Reading an Interface: A Minibinder for the Edge Strand of a MutL C-terminal Domain

A tryptophan marks this site. It sits in a target strand between a phenylalanine and a pair of isoleucines, so a partner meets a greasy, aromatic surface with strand backbone available for pairing. The target is a MutL C-terminal dimerisation domain-containing protein from Bacteroidota; MutL proteins act in DNA mismatch repair. The complexes here were modelled and the binding outcomes predicted from those models; nothing was measured.

Target sequence: MHHQPNKSGFWIIDQQTAHERILYEKYLQMMEGGVVATQRKLFPQTIHLSPSNAMALRDLLTEIQQMGFDIEAFGGNSFIVHGVPTDFKQEAKEQEMIEQLIAQYHQNLALDLGFTENIARALAMSAAIKKGQSLTIEEMQMLVDELFACNMPLVSPRGKKCFVTFELEDLEKMFS
Starting binder, 80 residues: MEDISDEEELRNIIIELFSQSPEALIDFLGALAKNRGVIILFFRNPDGKRPDFEILFGENEEFYDANLAKIDKALDELEQ

Folding the sequences together gives this model.
Amino acid sequence: MHHQPNKSGFWIIDQQTAHERILYEKYLQMMEGGVVATQRKLFPQTIHLSPSNAMALRDLLTEIQQMGFDIEAFGGNSFIVHGVPTDFKQEAKEQEMIEQLIAQYHQNLALDLGFTENIARALAMSAAIKKGQSLTIEEMQMLVDELFACNMPLVSPRGKKCFVTFELEDLEKMFS
Amino acid sequence: MEDISDEEELRNIIIELFSQSPEALIDFLGALAKNRGVIILFFRNPDGKRPDFEILFGENEEFYDANLAKIDKALDELEQ
């Protein structure tokens, strides 16, 4: 035998950071493409924010609306969520999502990200599947396929690895 | 493993387990998948872009148990 190396091995894939990468690239494309479809809610949700979060949301409102959120100010520190982007899937309540988006946006300001990247990152982190969420095998397959179709599948928008690779050949060399 | 961003620690654990036995590695990977939030994917992947893989499991205890024999077989093939 000689040297057709057998590239067998395994990946360990973090499903949350992988989903963050997938959503981040999707949201960037949506914002750069200029057209985002909005799914209007049958029962609009009223959200109530702290004074600082309400001010932050007002500052971001135009950009968030461009991403397909139909949110309007409703006096004081309250807002009404009439719709969300059509492909936006999340299980958290809208208030929690908006609060996380604002917190992530402020946290990201220190990282010198562009405005579009900051918003896309904050949305991706807010909407990604969470630790402890079980996936069906079909969902796992779709996640893996979508991850490896990304431009940067190795790293999440937070800078964390989405997956690590272990090749059997490399492991054997370390012990031979 | 709770966060794969701790890659160095993870690699050291896997290296140690691999030196012990395939069974020890399988037990660790199963525990990792059951305790959250990772998908384990065994592959043959000659071009590095799309896996030609045989086993996929993640945070789903019933799925892991049902596929344990497939995991053993895939690890045996990796040693060959």

The tryptophan is W11 of the target, flanked by F10, I12 and I13. In the starting model, the binder's first strand (residues 38 to 45) paired with this target strand through backbone hydrogen bonds, from G37 with Q15 to N45 with K7. The binder's helix 1 lay against target residues K161, V164, F166, M174 and F175, while helix 2 added leucines over F10 and I12. Each variant below changed the best design so far, called the parent.

Variant 1. The swap was F to S at position 43, in the binder's first strand. Predicted consequence of F43S: weakened binding. In the parent, F43 packed against target residues S8, G9, F10, W11 and T165, and its backbone paired with G9. The model of the variant was too uncertain to assign contacts to S43. A likely reason for the drop is that serine is too small and polar to replace a phenylalanine among aromatic neighbors. The starting design remained the parent.

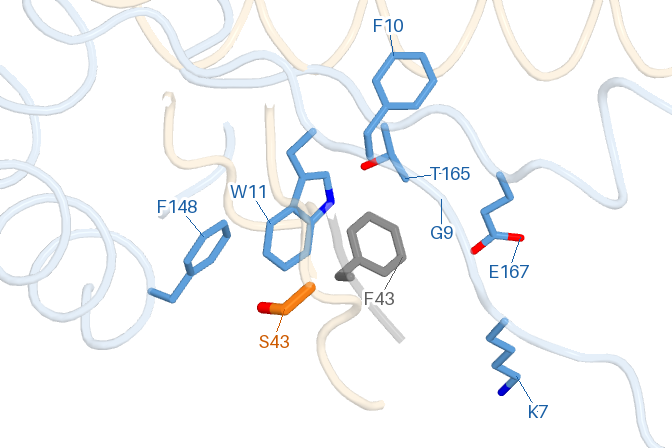
F43S in the binder, with the old side chain gray, the new one orange, and target residues including G9, F10, W11 and T165 in blue. Here and below, any dashes link polar atoms that lie close in one sampled model; a bond that most other predictions lack is treated as absent in the text.

Variant 2. Two swaps came together: I to G at position 39, in the first strand, and K to I at position 49, in the loop after it. The variant was predicted to engage the target less strongly than the parent did. I39 had paired with the backbone of I13 and packed against M140 and V144 of the target; K49 had no steady contact. No reliable contacts could be read for either new residue. Glycine removes a greasy side chain, which may have hurt, but the pair cannot be separated. The parent was unchanged.

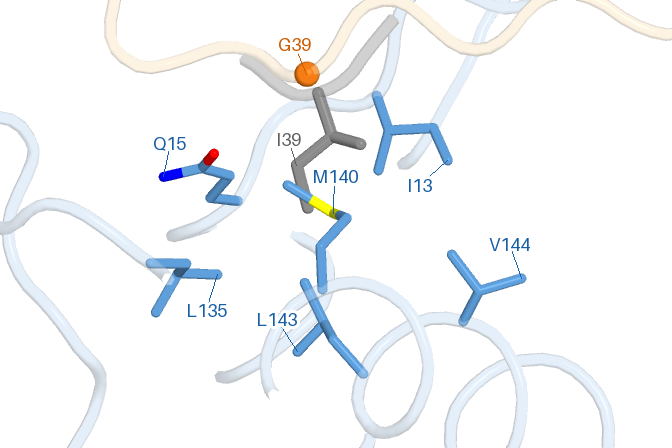
I39G in the binder, near target residues I13, M140 and V144.

Variant 3. The swap was I to R at position 40, also in the first strand. The binder bearing I40R was predicted to underperform the parent. I40 had packed against the target's I12, whereas the arginine's placement was not modelled with confidence. Putting a charged side chain where a greasy one had met isoleucine probably carried a cost. The starting design was kept once more.

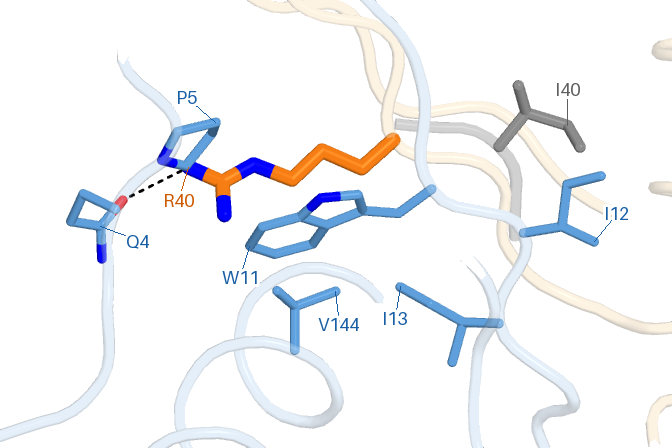
I40R in the binder, near target residues W11, I12 and I13.

Variant 4. The swap was A to V at position 74, in helix 3. Note on A74V: predicted binding went up, by a large margin. A74 had made no steady contact, and V74 only grazed the target's G9. Elsewhere, the side chain of N45 gained a hydrogen bond to the backbone of P5, N45 packed against K7, and P51 reached P5, while L10 lost F166. Valine's extra greasy bulk may have helped, but these modest contact changes do not fully explain so large a gain. A74V was carried forward as the new parent.

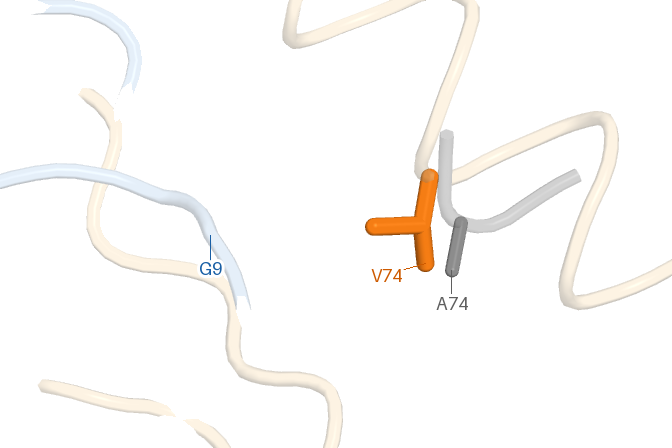
A74V in the binder, near target residue G9.

Variant 5. Two swaps came together: L to F at position 41, in the first strand, and E to D at position 59, in the loop before helix 3. In this binder, the pair was predicted to leave binding about the same. F41 kept the backbone pairing and packing with the target's W11, and traded I13 for V144. D59 kept the hydrogen bond to S134 that E59 had made. Both swaps preserved the general character of the side chain, greasy at 41 and acidic at 59, which fits the level result. The A74V design stayed the parent.

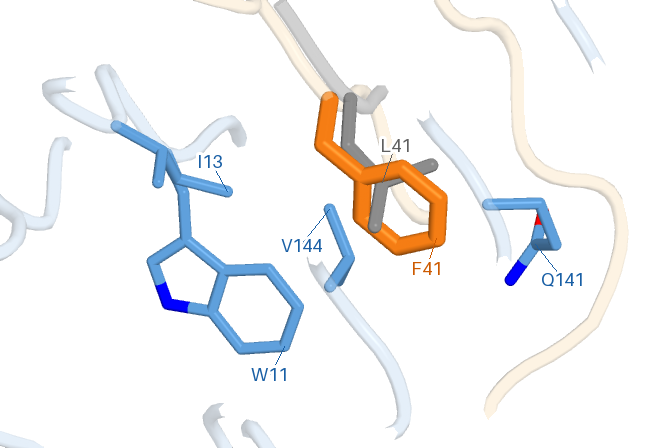
L41F in the binder, near target residues W11, I13 and V144.

Variant 6. The swap was L to Y at position 29, in helix 2. Predicted consequence of L29Y: much weaker binding. L29 had packed against F10 and I12 of the target. In the variant the binder settled into a different pose, with Y29 against L168 and L171 instead. Tyrosine is larger than leucine and carries a hydroxyl group, so it may not have suited the old greasy contact. The parent was retained.

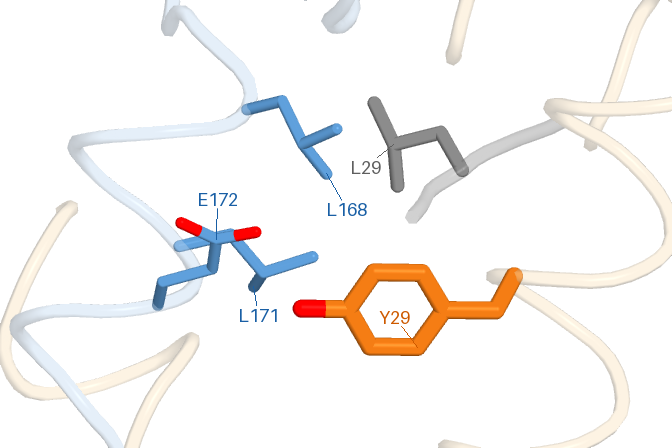
L29Y in the binder, near target residues L168, L171 and E172.

Variant 7. Two swaps came together: E to D at position 7, in helix 1, and F to L at position 42, in the first strand. This variant was predicted to engage the target far less strongly than the parent did. D7 kept the salt bridge with the target's K161 and the packing on V164. F42 had packed against F10, but L42 only brushed G9; L25 also lost F10, and F43 lost P5 and K7. Losing an aromatic partner for F10 is a plausible cause, though the swaps were not tested apart. The A74V design stayed in place.

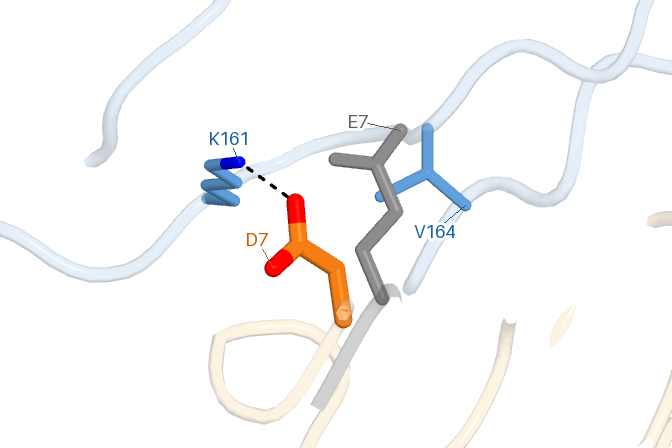
E7D in the binder, near target residues K161 and V164.

Variant 8. The swap was I to V at position 4, in the loop leading into helix 1. The binder bearing I4V was predicted to perform about like the parent. I4 had only grazed the target's K161, and V4 made no steady contact. Nearby, I55 lost Q141 and F57 lost I137 and M140, while L56 gained M140. Little was at stake at position 4 itself, which probably accounts for the result. The parent did not change.

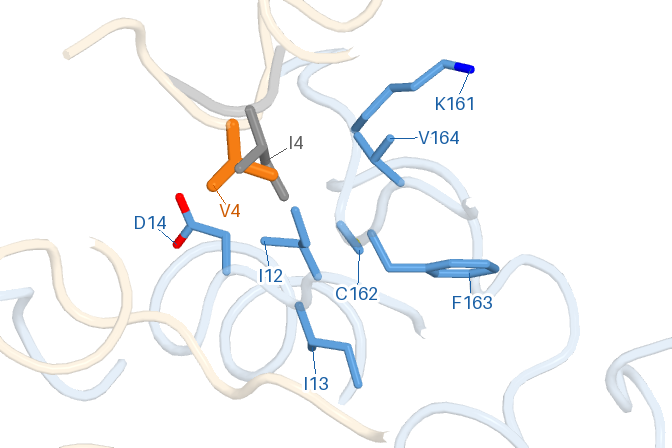
I4V in the binder, near target residues D14, K161 and F163.

Variant 9. The swap was G to Y at position 37, in the loop just before the first strand. Note on G37Y: predicted binding went down, by a large margin. G37 had paired with the backbone of the target's Q15. Y37 packed against I12, I13 and D14 instead, and the pose shifted: R36 took over the pairing with Q15 and came close to K131, a like charge, while V38 lost I12 and I13 and I39 lost its pairing with I13. The bulky side chain probably disturbed the strand pairing. A74V remained the parent.

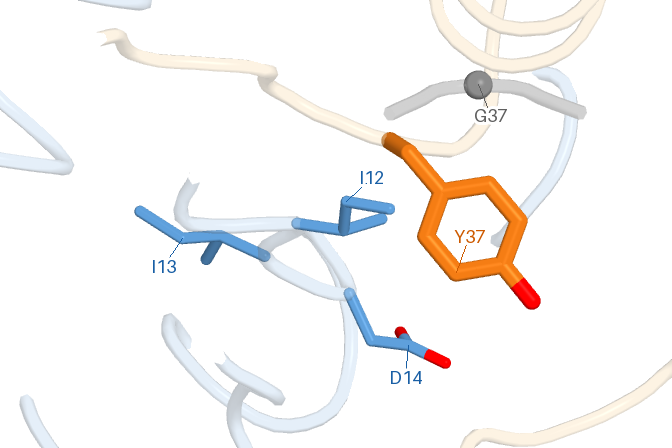
G37Y in the binder, near target residues I12, I13 and D14.

Variant 10. Two swaps came together: E to N at position 59, in the loop before helix 3, and F to Q at position 63, within that helix. In this binder, the pair was predicted to improve binding. E59 had made one hydrogen bond to S134. The side chain of N59 bonded to the backbone of G132 and Q133, and its own backbone bonded to S134 and L135. Q63 packed against I137, where F63 had made no steady contact. Asparagine's neutral, polar side chain seems suited to exposed backbone, but credit cannot be divided between the two. Both swaps were carried forward, joining A74V in the new parent.

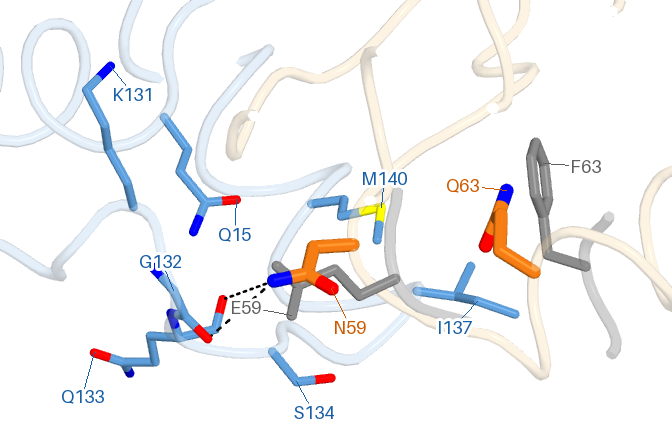
E59N and F63Q in the binder, near target residues G132, Q133, S134 and I137.

Variant 11. The swap was L to I at position 56, in the binder's second strand. Predicted consequence of L56I: weakened binding. L56 had only grazed the target's F10, and I56 made no steady contact. The other losses lay elsewhere: P51 and F53 no longer packed against W11, and F43 lost T165. Since leucine and isoleucine are equally greasy, the difference may lie in shape, but the contacts do not settle it. The parent was kept.

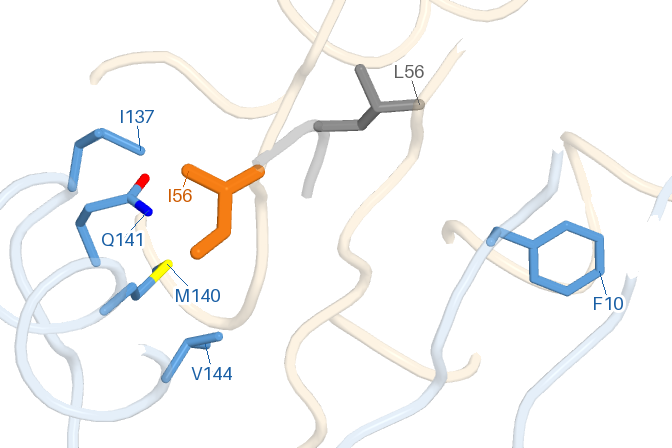
L56I in the binder, near target residues F10, M140 and V144.

Variant 12. The swap was F to E at position 53, also in the second strand. The F53E variant was predicted to engage the target less strongly than the parent did. F53 had packed against W11 and V144 of the target, whereas E53 made no steady contact. I26 also lost F10, I40 lost I12 and L41 lost I13. A negative charge is a poor replacement for an aromatic ring beside tryptophan and valine, which likely explains the drop. The parent stood.

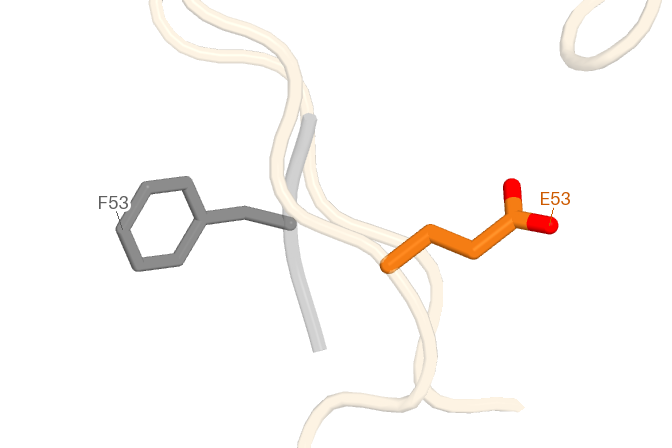
F53E in the binder, with no target residue close enough to be drawn.

Variant 13. Two swaps came together: I to V at position 4 and I to V at position 40. The binder bearing both was predicted to perform about like the parent. I4 had packed against D14 and F163 of the target, and V4 held neither steadily. V40 only grazed F10 and W11 where I40 had packed on I12. E7 regained packing on K161, while N59 lost its bond to the backbone of Q133. Valine is slightly smaller but still greasy, which may be why the pair was tolerated. Neither swap was carried forward.

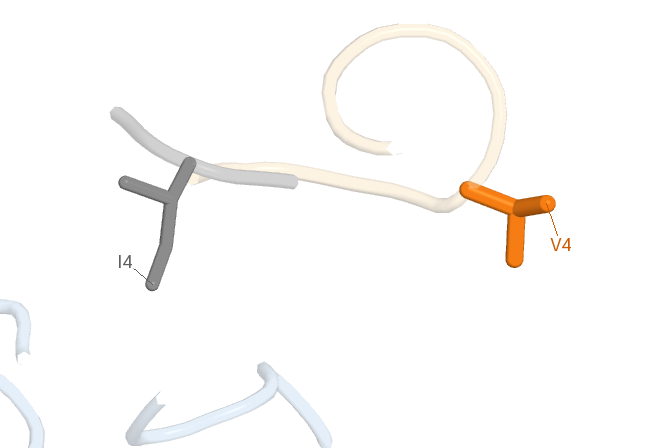
I4V in the binder, with no target residue close enough to be drawn.

Variant 14. The swap was E to P at position 61, near the start of helix 3. Note on E61P: predicted binding stayed about where it was. Neither residue made a steady contact with the target. F18 gained L168, and the backbone of N59 lost its bond to S134. With no direct contact to lose, a level result is unsurprising. The parent was unchanged.

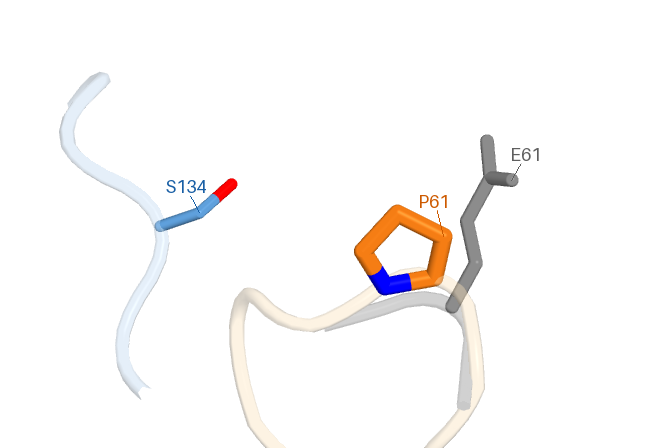
E61P in the binder, near target residue S134.

Variant 15. Two swaps came together: N to Y at position 60, in the loop before helix 3, and L to K at position 78, near that helix's end. In this binder, the pair was predicted to reduce binding greatly. The side chain of N60 had bonded to the backbone of the target's L135; Y60 lost that bond and kept only the packing on M140. K78 gained a salt bridge with E172 and kept L168, but lost F10. The new salt bridge evidently did not make up for the losses, whichever swap mattered more. The parent was retained.

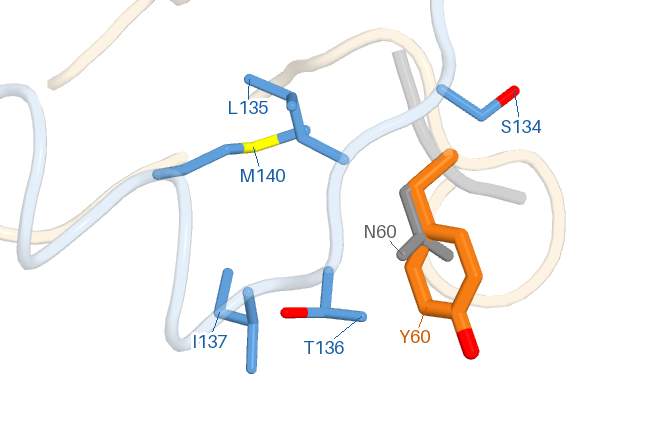
N60Y in the binder, near target residues L135, I137 and M140.

Variant 16. The swap was L to V at position 41, in the first strand. Predicted consequence of L41V: binding about the same. V41 kept the backbone pairing and packing with the target's W11 but lost I13 and V144, while L29 gained I12. A smaller greasy side chain apparently sufficed beside W11. The parent stayed as it was.

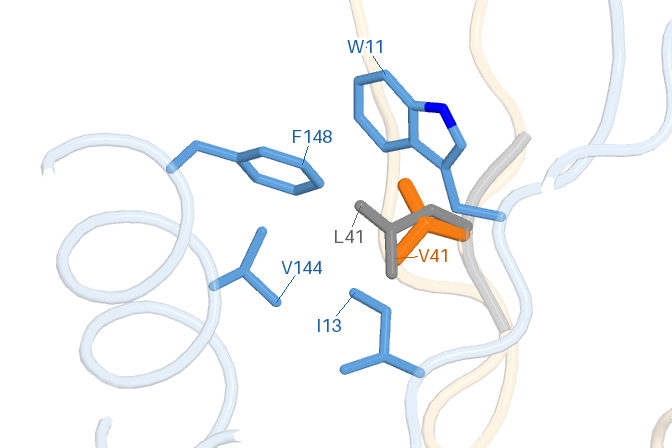
L41V in the binder, near target residues W11, I13 and V144.

Variant 17. The swap was I to V at position 40, this time alone. The I40V variant was predicted to engage the target about as strongly as the parent did. I40 had packed against I12; V40 only grazed F10 and W11. Keeping the side chain greasy appears to matter more here than keeping its full size. The swap was not carried forward.

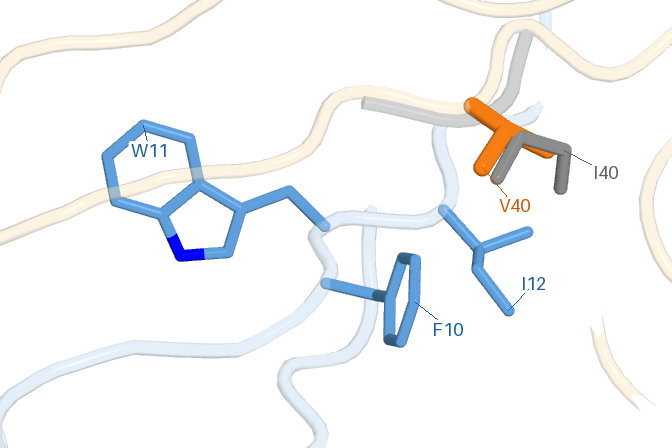
I40V in the binder, near target residues F10, W11 and I12.

Variant 18. Two swaps came together: N to S at position 60 and E to L at position 79, near the end of helix 3. The binder bearing both was predicted to perform about like the parent. The side chain of S60 kept the hydrogen bond to the backbone of L135 but lost the packing on L135 and M140. Position 79 made no steady contact before or after. Serine, like asparagine, is small and polar, which may be why it was tolerated. The parent held.

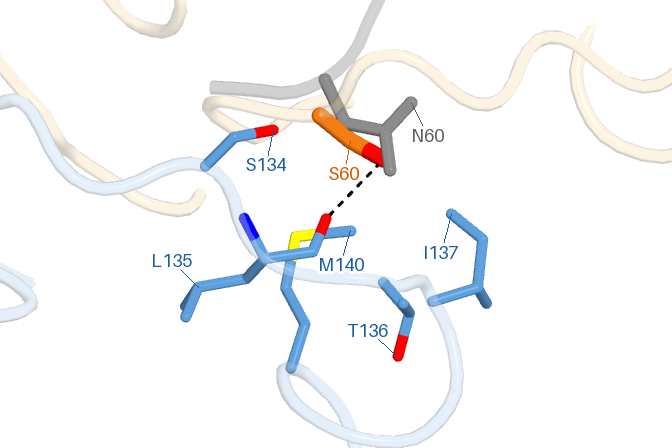
N60S in the binder, near target residues L135, I137 and M140.

The best design overall is therefore the starting binder with A74V, E59N and F63Q, predicted to bind far better than the start.

Final binder: MEDISDEEELRNIIIELFSQSPEALIDFLGALAKNRGVIILFFRNPDGKRPDFEILFGNNEEQYDANLAKIDKVLDELEQ

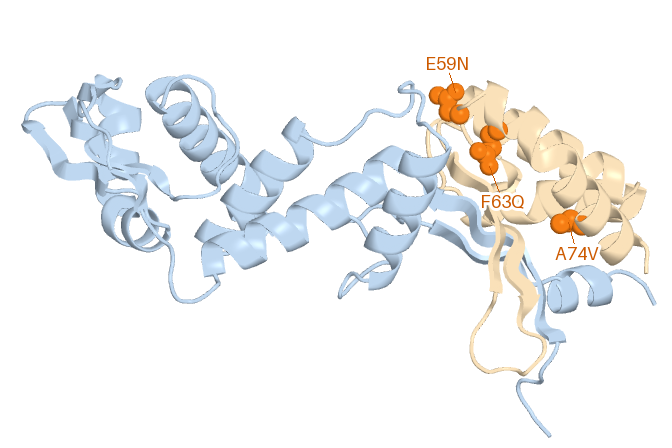
The whole final complex, with the target pale blue, the binder pale orange, and the side chains that differ from the start as orange spheres.

What this target wants from a binder, as far as these predictions go, is a greasy strand laid along its own strand from K7 to Q15. Position 43 favors a large aromatic side chain near F10 and W11. Position 40 should stay greasy: valine was tolerated, arginine was not. Position 41 is more forgiving, since leucine, phenylalanine and valine all came out level. Position 37 favors glycine over tyrosine, and position 39 probably favors a greasy residue, though its glycine swap came with a second change.

Around that strand, the predictions favor leucine at 29 and 56 and an aromatic rather than an acid at 53. Phenylalanine at 42 looks worth keeping, although its loss was never tested alone. Valine at 74 is the clearest single gain, even if its contacts only partly explain it.

At the target's loop from G132 to L135, small polar side chains look suitable. Asparagine at 59 came with an improvement shared with glutamine at 63, and at 60 both asparagine and serine kept a bond to the backbone of L135. Positions 4 and 61 appear tolerant of the swaps tried. The main things to avoid are charge against the greasy strand, bulk at position 37, and trading a contact with F10 for a new salt bridge nearby, with the caution that this last lesson rests on paired swaps.